# Fitting a minibinder to a CgmR-like C-terminal domain

The site on this target, a TetR transcriptional regulator CgmR-like C-terminal domain-containing protein from Micrococcales, posed a problem of mixed chemistry. Its largely helical surface set leucines, alanines and aromatic rings beside arginines and an aspartate, so a binder had to cover nonpolar patches while accommodating charges. Structures and binding effects here were all computed by a predictive model, not measured.

Target sequence: MNRIIDRWEADLHTRASTDAEPIDKLRAYVDYALNGDFDSSDLALLADVNLRERLSALWAERLTPWLGTDIDTDPASRASLRAARLLADGAWFNAALGIPTVRDDERSVLRAIALQLVNEGDPQ

Starting minibinder, 81 residues: SSSSSSRLSRLLARIIIALAERWFDAALRDPKKAPIAEFGMRVLMRQYEDLDPEERELVERALEDLLRRLREHEEERRRRQ

The binder's first helix ran along target A79, L86 and I99, while its second covered target L46, W59 and F93. Each round changed the baseline, the best design up to that point.

## Round 1: L8F+W23I

L8F+W23I sharply decreased predicted affinity. On the first helix, F8 added contact with target A83. I23 still touched target F93 and L97, but lacked the indole that had hydrogen-bonded to target N94. That loss was a plausible cause, though the bulkier F8 may have contributed.

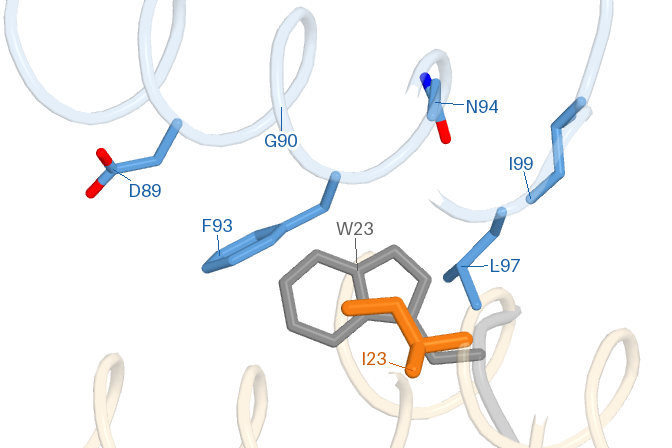
W23I near target F93, N94 and L97, with the old side chain gray, the new one orange and target residues blue. Here and below, any dashes link polar atoms that lie close in one sampled model; the text follows the consensus of the predictions, so the two can differ.

## Round 2: F39M+V43T

F39M+V43T left predicted affinity about the same. The binder's F39 had spanned target L46, L55, S56, W59 and F93; methionine retained only the two aromatics, and T43 lost target W59. A flexible nonpolar chain apparently sufficed in this combination, but the baseline stayed.

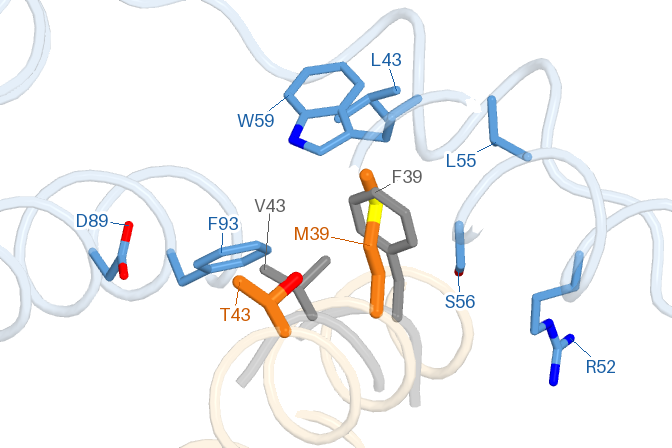
F39M+V43T beside target L55, S56, W59 and F93.

## Round 3: R42Q+R46A

With R42Q+R46A, predicted affinity was essentially unchanged. Binder position 42 only grazed the target before and after, and shortening R46 removed its contact with target A60. Neither arginine seemed to anchor the second helix.

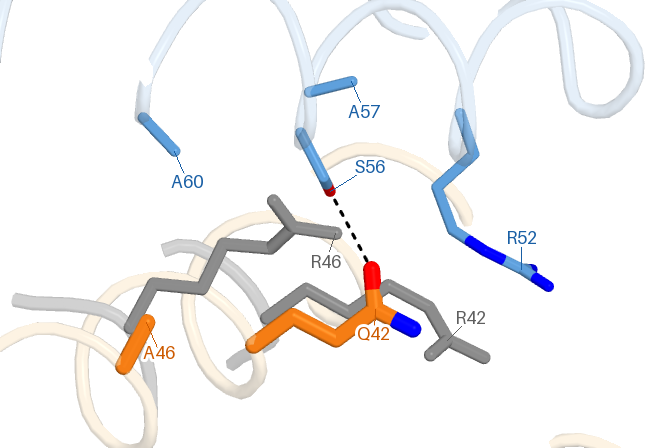
R42Q+R46A near target R52, S56 and A60.

## Round 4: L8E+V43A

L8E+V43A was expected to bind about as well as the baseline. E8 still lay against target A79 despite its charge, and A43 kept target F93 while losing W59. As in round 2, valine's contact with that tryptophan looked dispensable.

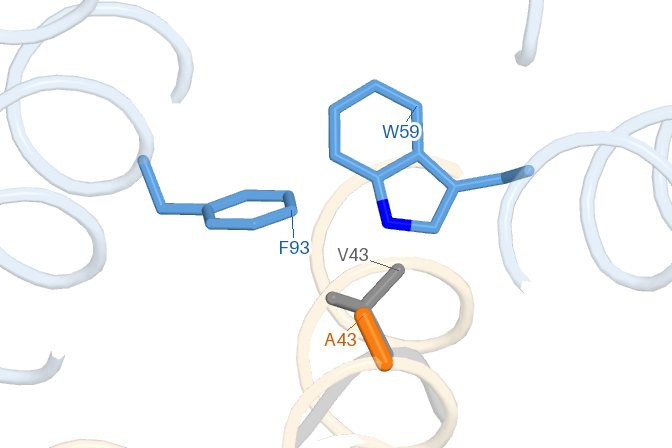
V43A beside target W59 and F93.

## Round 5: F39N+R46L

F39N+R46L was expected to be a weaker binder. Asparagine hydrogen-bonded to the backbone of target L46 but abandoned target W59 and F93, probably a poor exchange for burying a phenyl ring. The binder's new leucine touched target A60 just as the arginine had.

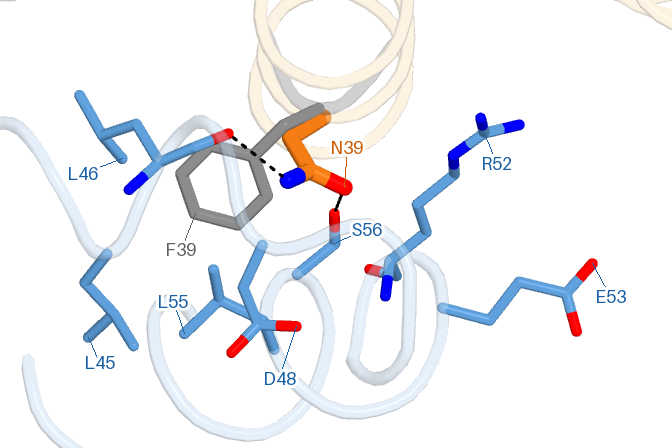
F39N near target L46, R52, L55 and S56.

## Round 6: P35R+L44K

Predicted affinity fell steeply with P35R+L44K. The binder's compact P35 had nestled against target L46, A47 and R52; arginine kept only R52, bringing like charges together. K44 formed a salt bridge with target D89, but burying a lysine can itself be costly, so either change could have hurt.

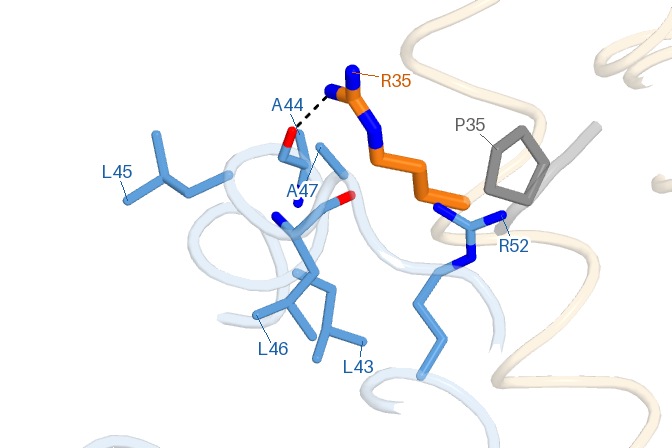
P35R near target L46, A47 and R52.

## Round 7: S5W+Q47R

S5W+Q47R increased predicted affinity and became the baseline. Serine had touched only target P75, whereas the broad tryptophan also covered R78 and A79. R47 kept the glutamine's contact with target L67 and backbone hydrogen bond to R85, and added packing on W59, a hydrogen bond to Y29 and a salt bridge with D89. Arginine's long stem and charged tip suited that mixed pocket, although the gain could have come from either change.

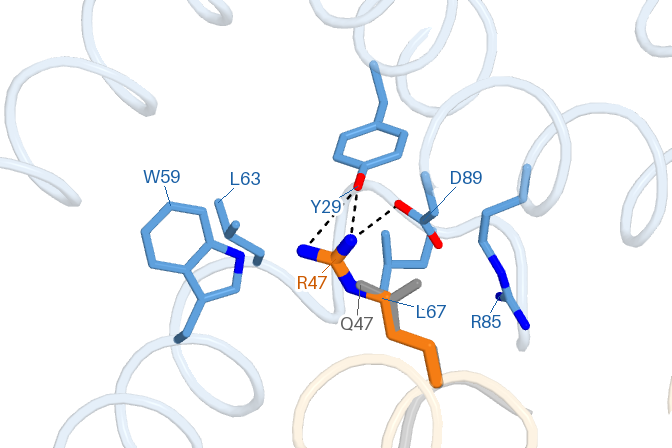
Q47R among target Y29, W59, L67, R85 and D89.

## Round 8: F39M+G40A

F39M+G40A decreased predicted affinity. The added methyl of A40 reached target F93, but M39 now touched only target R52. In round 2 methionine had held on to target W59 and F93, so their loss here may explain the different outcome.

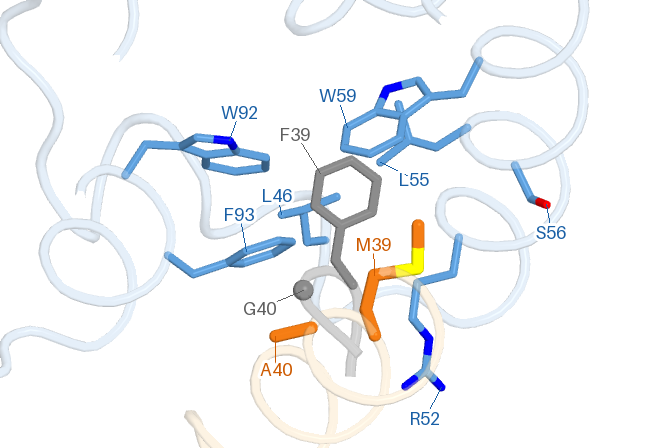
F39M+G40A near target R52, W59 and F93.

## Round 9: R22V+R47F

R22V+R47F gave what was expected to be a weaker binder. Valine scarcely reached target I99, on which R22 had rested. F47 found nonpolar contacts with target A60 and L63 but could neither hydrogen-bond to Y29 nor pair with D89, perhaps leaving those groups covered without a partner.

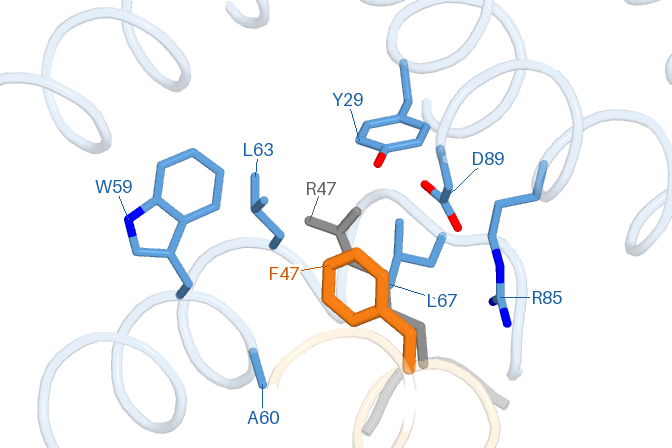
R47F among target Y29, A60, L63 and D89.

## Round 10: R46M+D50E

Predicted affinity decreased with R46M+D50E. M46 preserved the contact with target A60, and the longer E50, in the loop after the second helix, formed salt bridges with target R85 as well as R82. However, the binder's Y48 lost a hydrogen bond to target D89, hinting that the extra ion pair came with an unfavorable rearrangement.

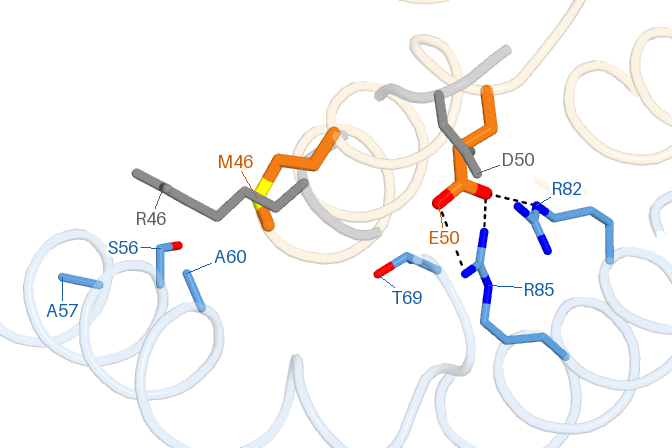
R46M+D50E near target A60, R82 and R85.

## Round 11: R7E+R42Q

R7E+R42Q made no appreciable difference to predicted affinity. Binder position 7 had no consistent target contact with either charge, and Q42 merely brushed target S56. Both positions appeared peripheral.

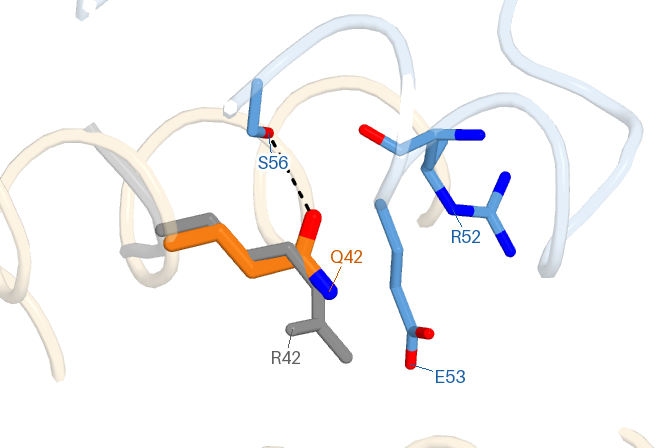
R42Q near target R52, E53 and S56.

## Round 12: R47I+E74Y

R47I+E74Y was expected to be a much weaker binder. Isoleucine packed against target A60, L63 and L67 but gave up the polar bonds to Y29 and D89. On the binder's third helix, Y74 lost the glutamate's salt bridge with target R52. Removing partners from two target charges at once may account for the size of the drop.

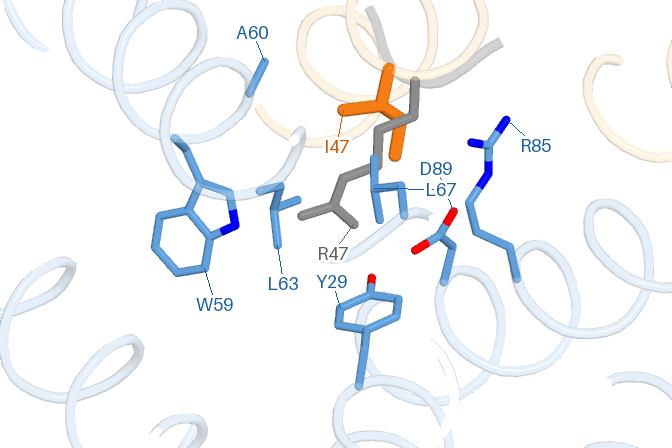
R47I among target Y29, A60, L63, L67 and D89.

## Round 13: R22K+R47Q

Predicted affinity held roughly level with R22K+R47Q, and the baseline stood. Lysine rested on target I99 as arginine had. Q47 kept target W59, L67 and the backbone bond to R85, without the links to Y29 and D89. That salt bridge therefore seemed optional when the side chain remained polar, and W5 may have supplied much of the gain in round 7.

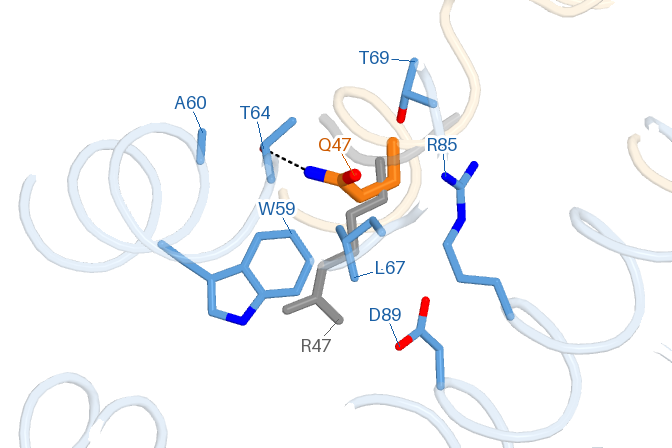
R47Q near target W59, L67, R85 and D89.

## Round 14: Y48H+E74V

Y48H+E74V lowered predicted affinity. The binder's tyrosine had packed on target R85 and L86 and hydrogen-bonded to D89 and the L86 backbone. The shorter histidine touched R82 and L86 but made neither bond. V74 also gave up the salt bridge with target R52, so the two losses could not be separated.

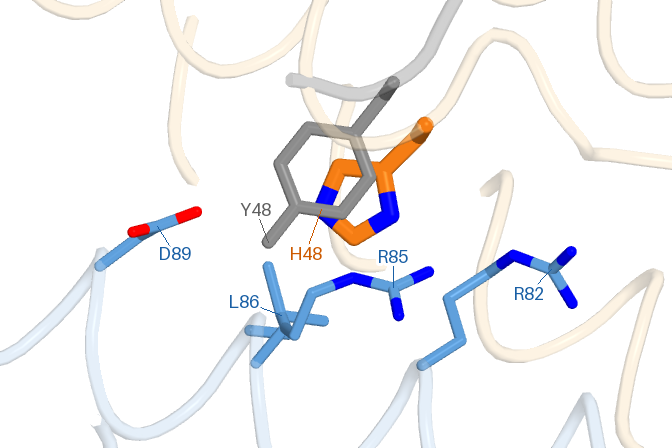
Y48H beside target R82, R85, L86 and D89.

## Round 15: R22Q+F39L

R22Q+F39L was expected to bind more weakly. Q22 still touched target I99, and L39 retained the phenylalanine's partners except target L55. Leucine may have filled the pocket less well than a flat ring, but such small contact differences did not clearly explain the decrease.

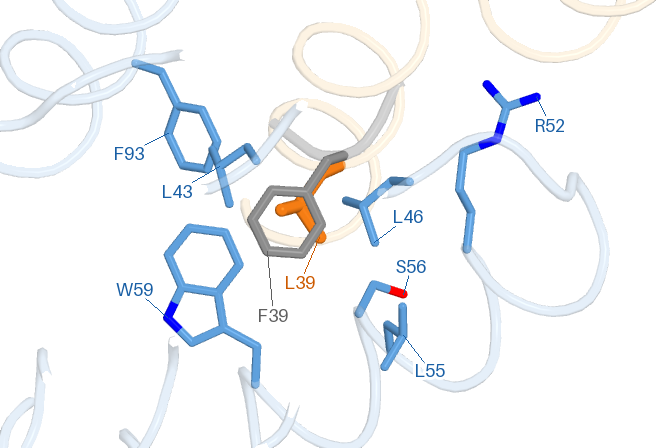
F39L among target L46, L55, W59 and F93.

## Round 16: R22I+F39Y

A large decrease in predicted affinity followed R22I+F39Y. The model could not place this variant reliably, so its contacts were unknown. A tyrosine hydroxyl might have fitted poorly between target L46, W59 and F93, or branched I22 might have suited target I99 badly; both ideas remained conjecture.

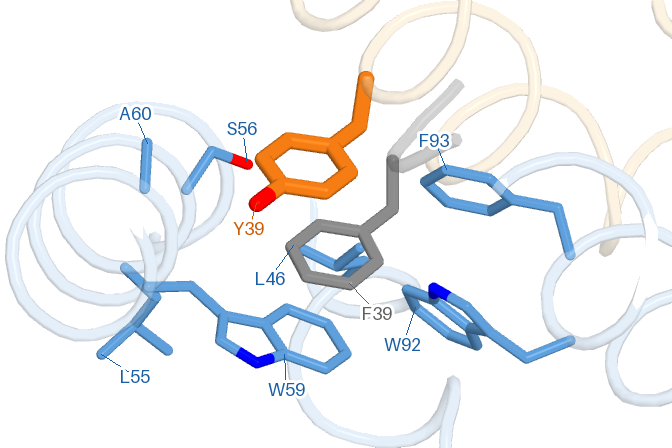
F39Y near target L46, L55, W59 and F93.

## Round 17: E38Q+R71A

E38Q+R71A was expected to be a far weaker binder, again without a trustworthy binding geometry. In the baseline, binder E38 had paired with target R52, while binder R71 touched target V49 and lay near R52. Neutralizing E38 removed a countercharge and shortening R71 removed potential packing, either of which might have outweighed relief from arginine repulsion.

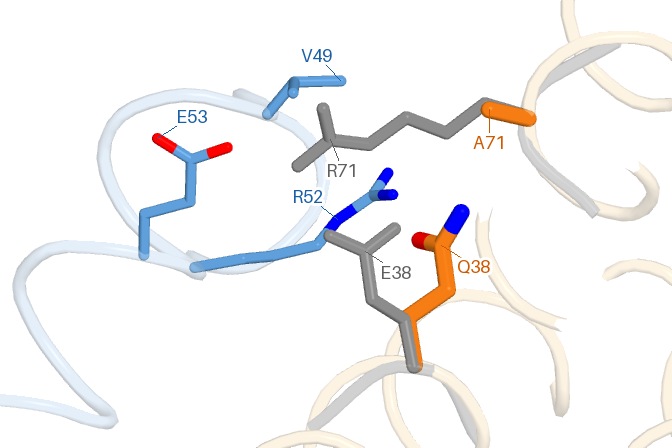
E38Q+R71A laid onto the earlier design's pose, near target V49, R52 and E53.

## Round 18: I16V+I36L

Predicted affinity dropped sharply with I16V+I36L. V16 still touched target L86, and L36 kept target L43 and L97 while adding F93 and A96. The contacts did not explain the drop; altered side-chain shapes may have disturbed packing within the binder.

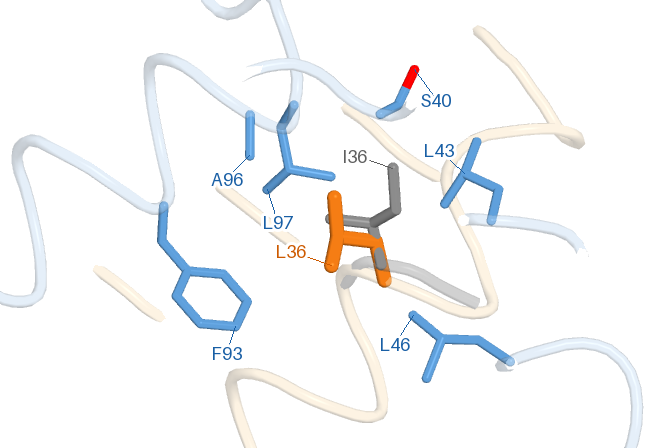
I36L among target L43, F93, A96 and L97.

## Round 19: G40A+V43N

G40A+V43N was expected to be a stronger binder and became the baseline. Alanine packed on target F93, which glycine had only grazed, and may also have steadied the second helix. N43 kept F93 and lost target W59. Nearby, binder L44 gained contact with target D89, and binder Y48 a hydrogen bond to target R85. G40A had accompanied a decrease in round 8, when F39 was replaced, so its value may depend on its neighbors; neither change was tested alone.

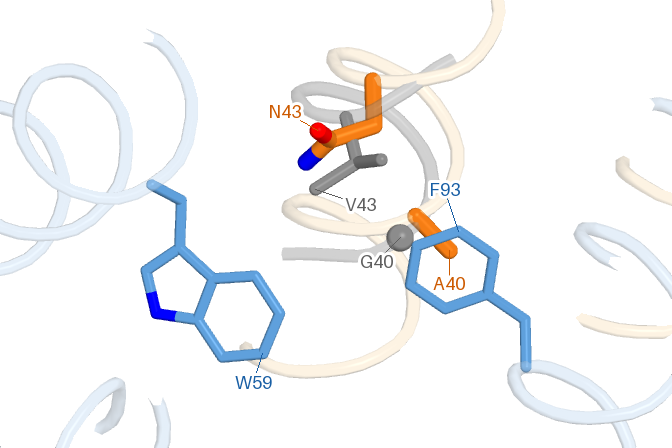
G40A+V43N beside target W59 and F93.

## The resulting design

The best design carried S5W+G40A+V43N+Q47R. Its interface was modelled with confidence, and it was expected to be a much stronger binder than the starting design.

Final sequence: SSSSWSRLSRLLARIIIALAERWFDAALRDPKKAPIAEFAMRNLMRRYEDLDPEERELVERALEDLLRRLREHEEERRRRQ

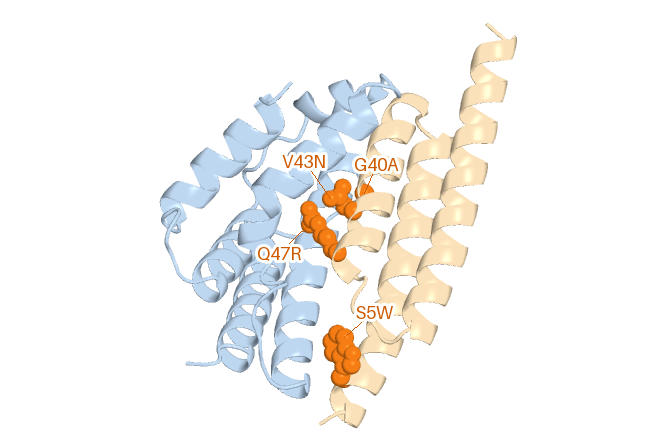
The final complex, with the target pale blue, the binder pale orange and side chains that differ from the start as orange spheres.

## What this target wants

With changes always made in pairs, these preferences remained inferences. The predictions favored a nonpolar center around target W59 and F93, best served by phenylalanine at binder position 39, with A40 alongside and asparagine acceptable at 43. On the first helix they favored W5 over target R78 and A79, aliphatic residues along target L86, a long basic side chain at 22 against target I99, and W23 bonded to target N94.

Around the target's charges, the predictions favored polar partners: binder R47 (or glutamine) and Y48 near target R85 and D89, binder D50 at target R82, and binder E38 and E74 near target R52. Binder positions 7, 42 and 46 looked comparatively permissive.

The predictions argued against nonpolar residues at binder position 47, polar groups at 39, and replacing compact P35 with a positive charge beside target R52. They also favored keeping binder I16 and I36, where even a conservative pair of changes sharply decreased predicted affinity.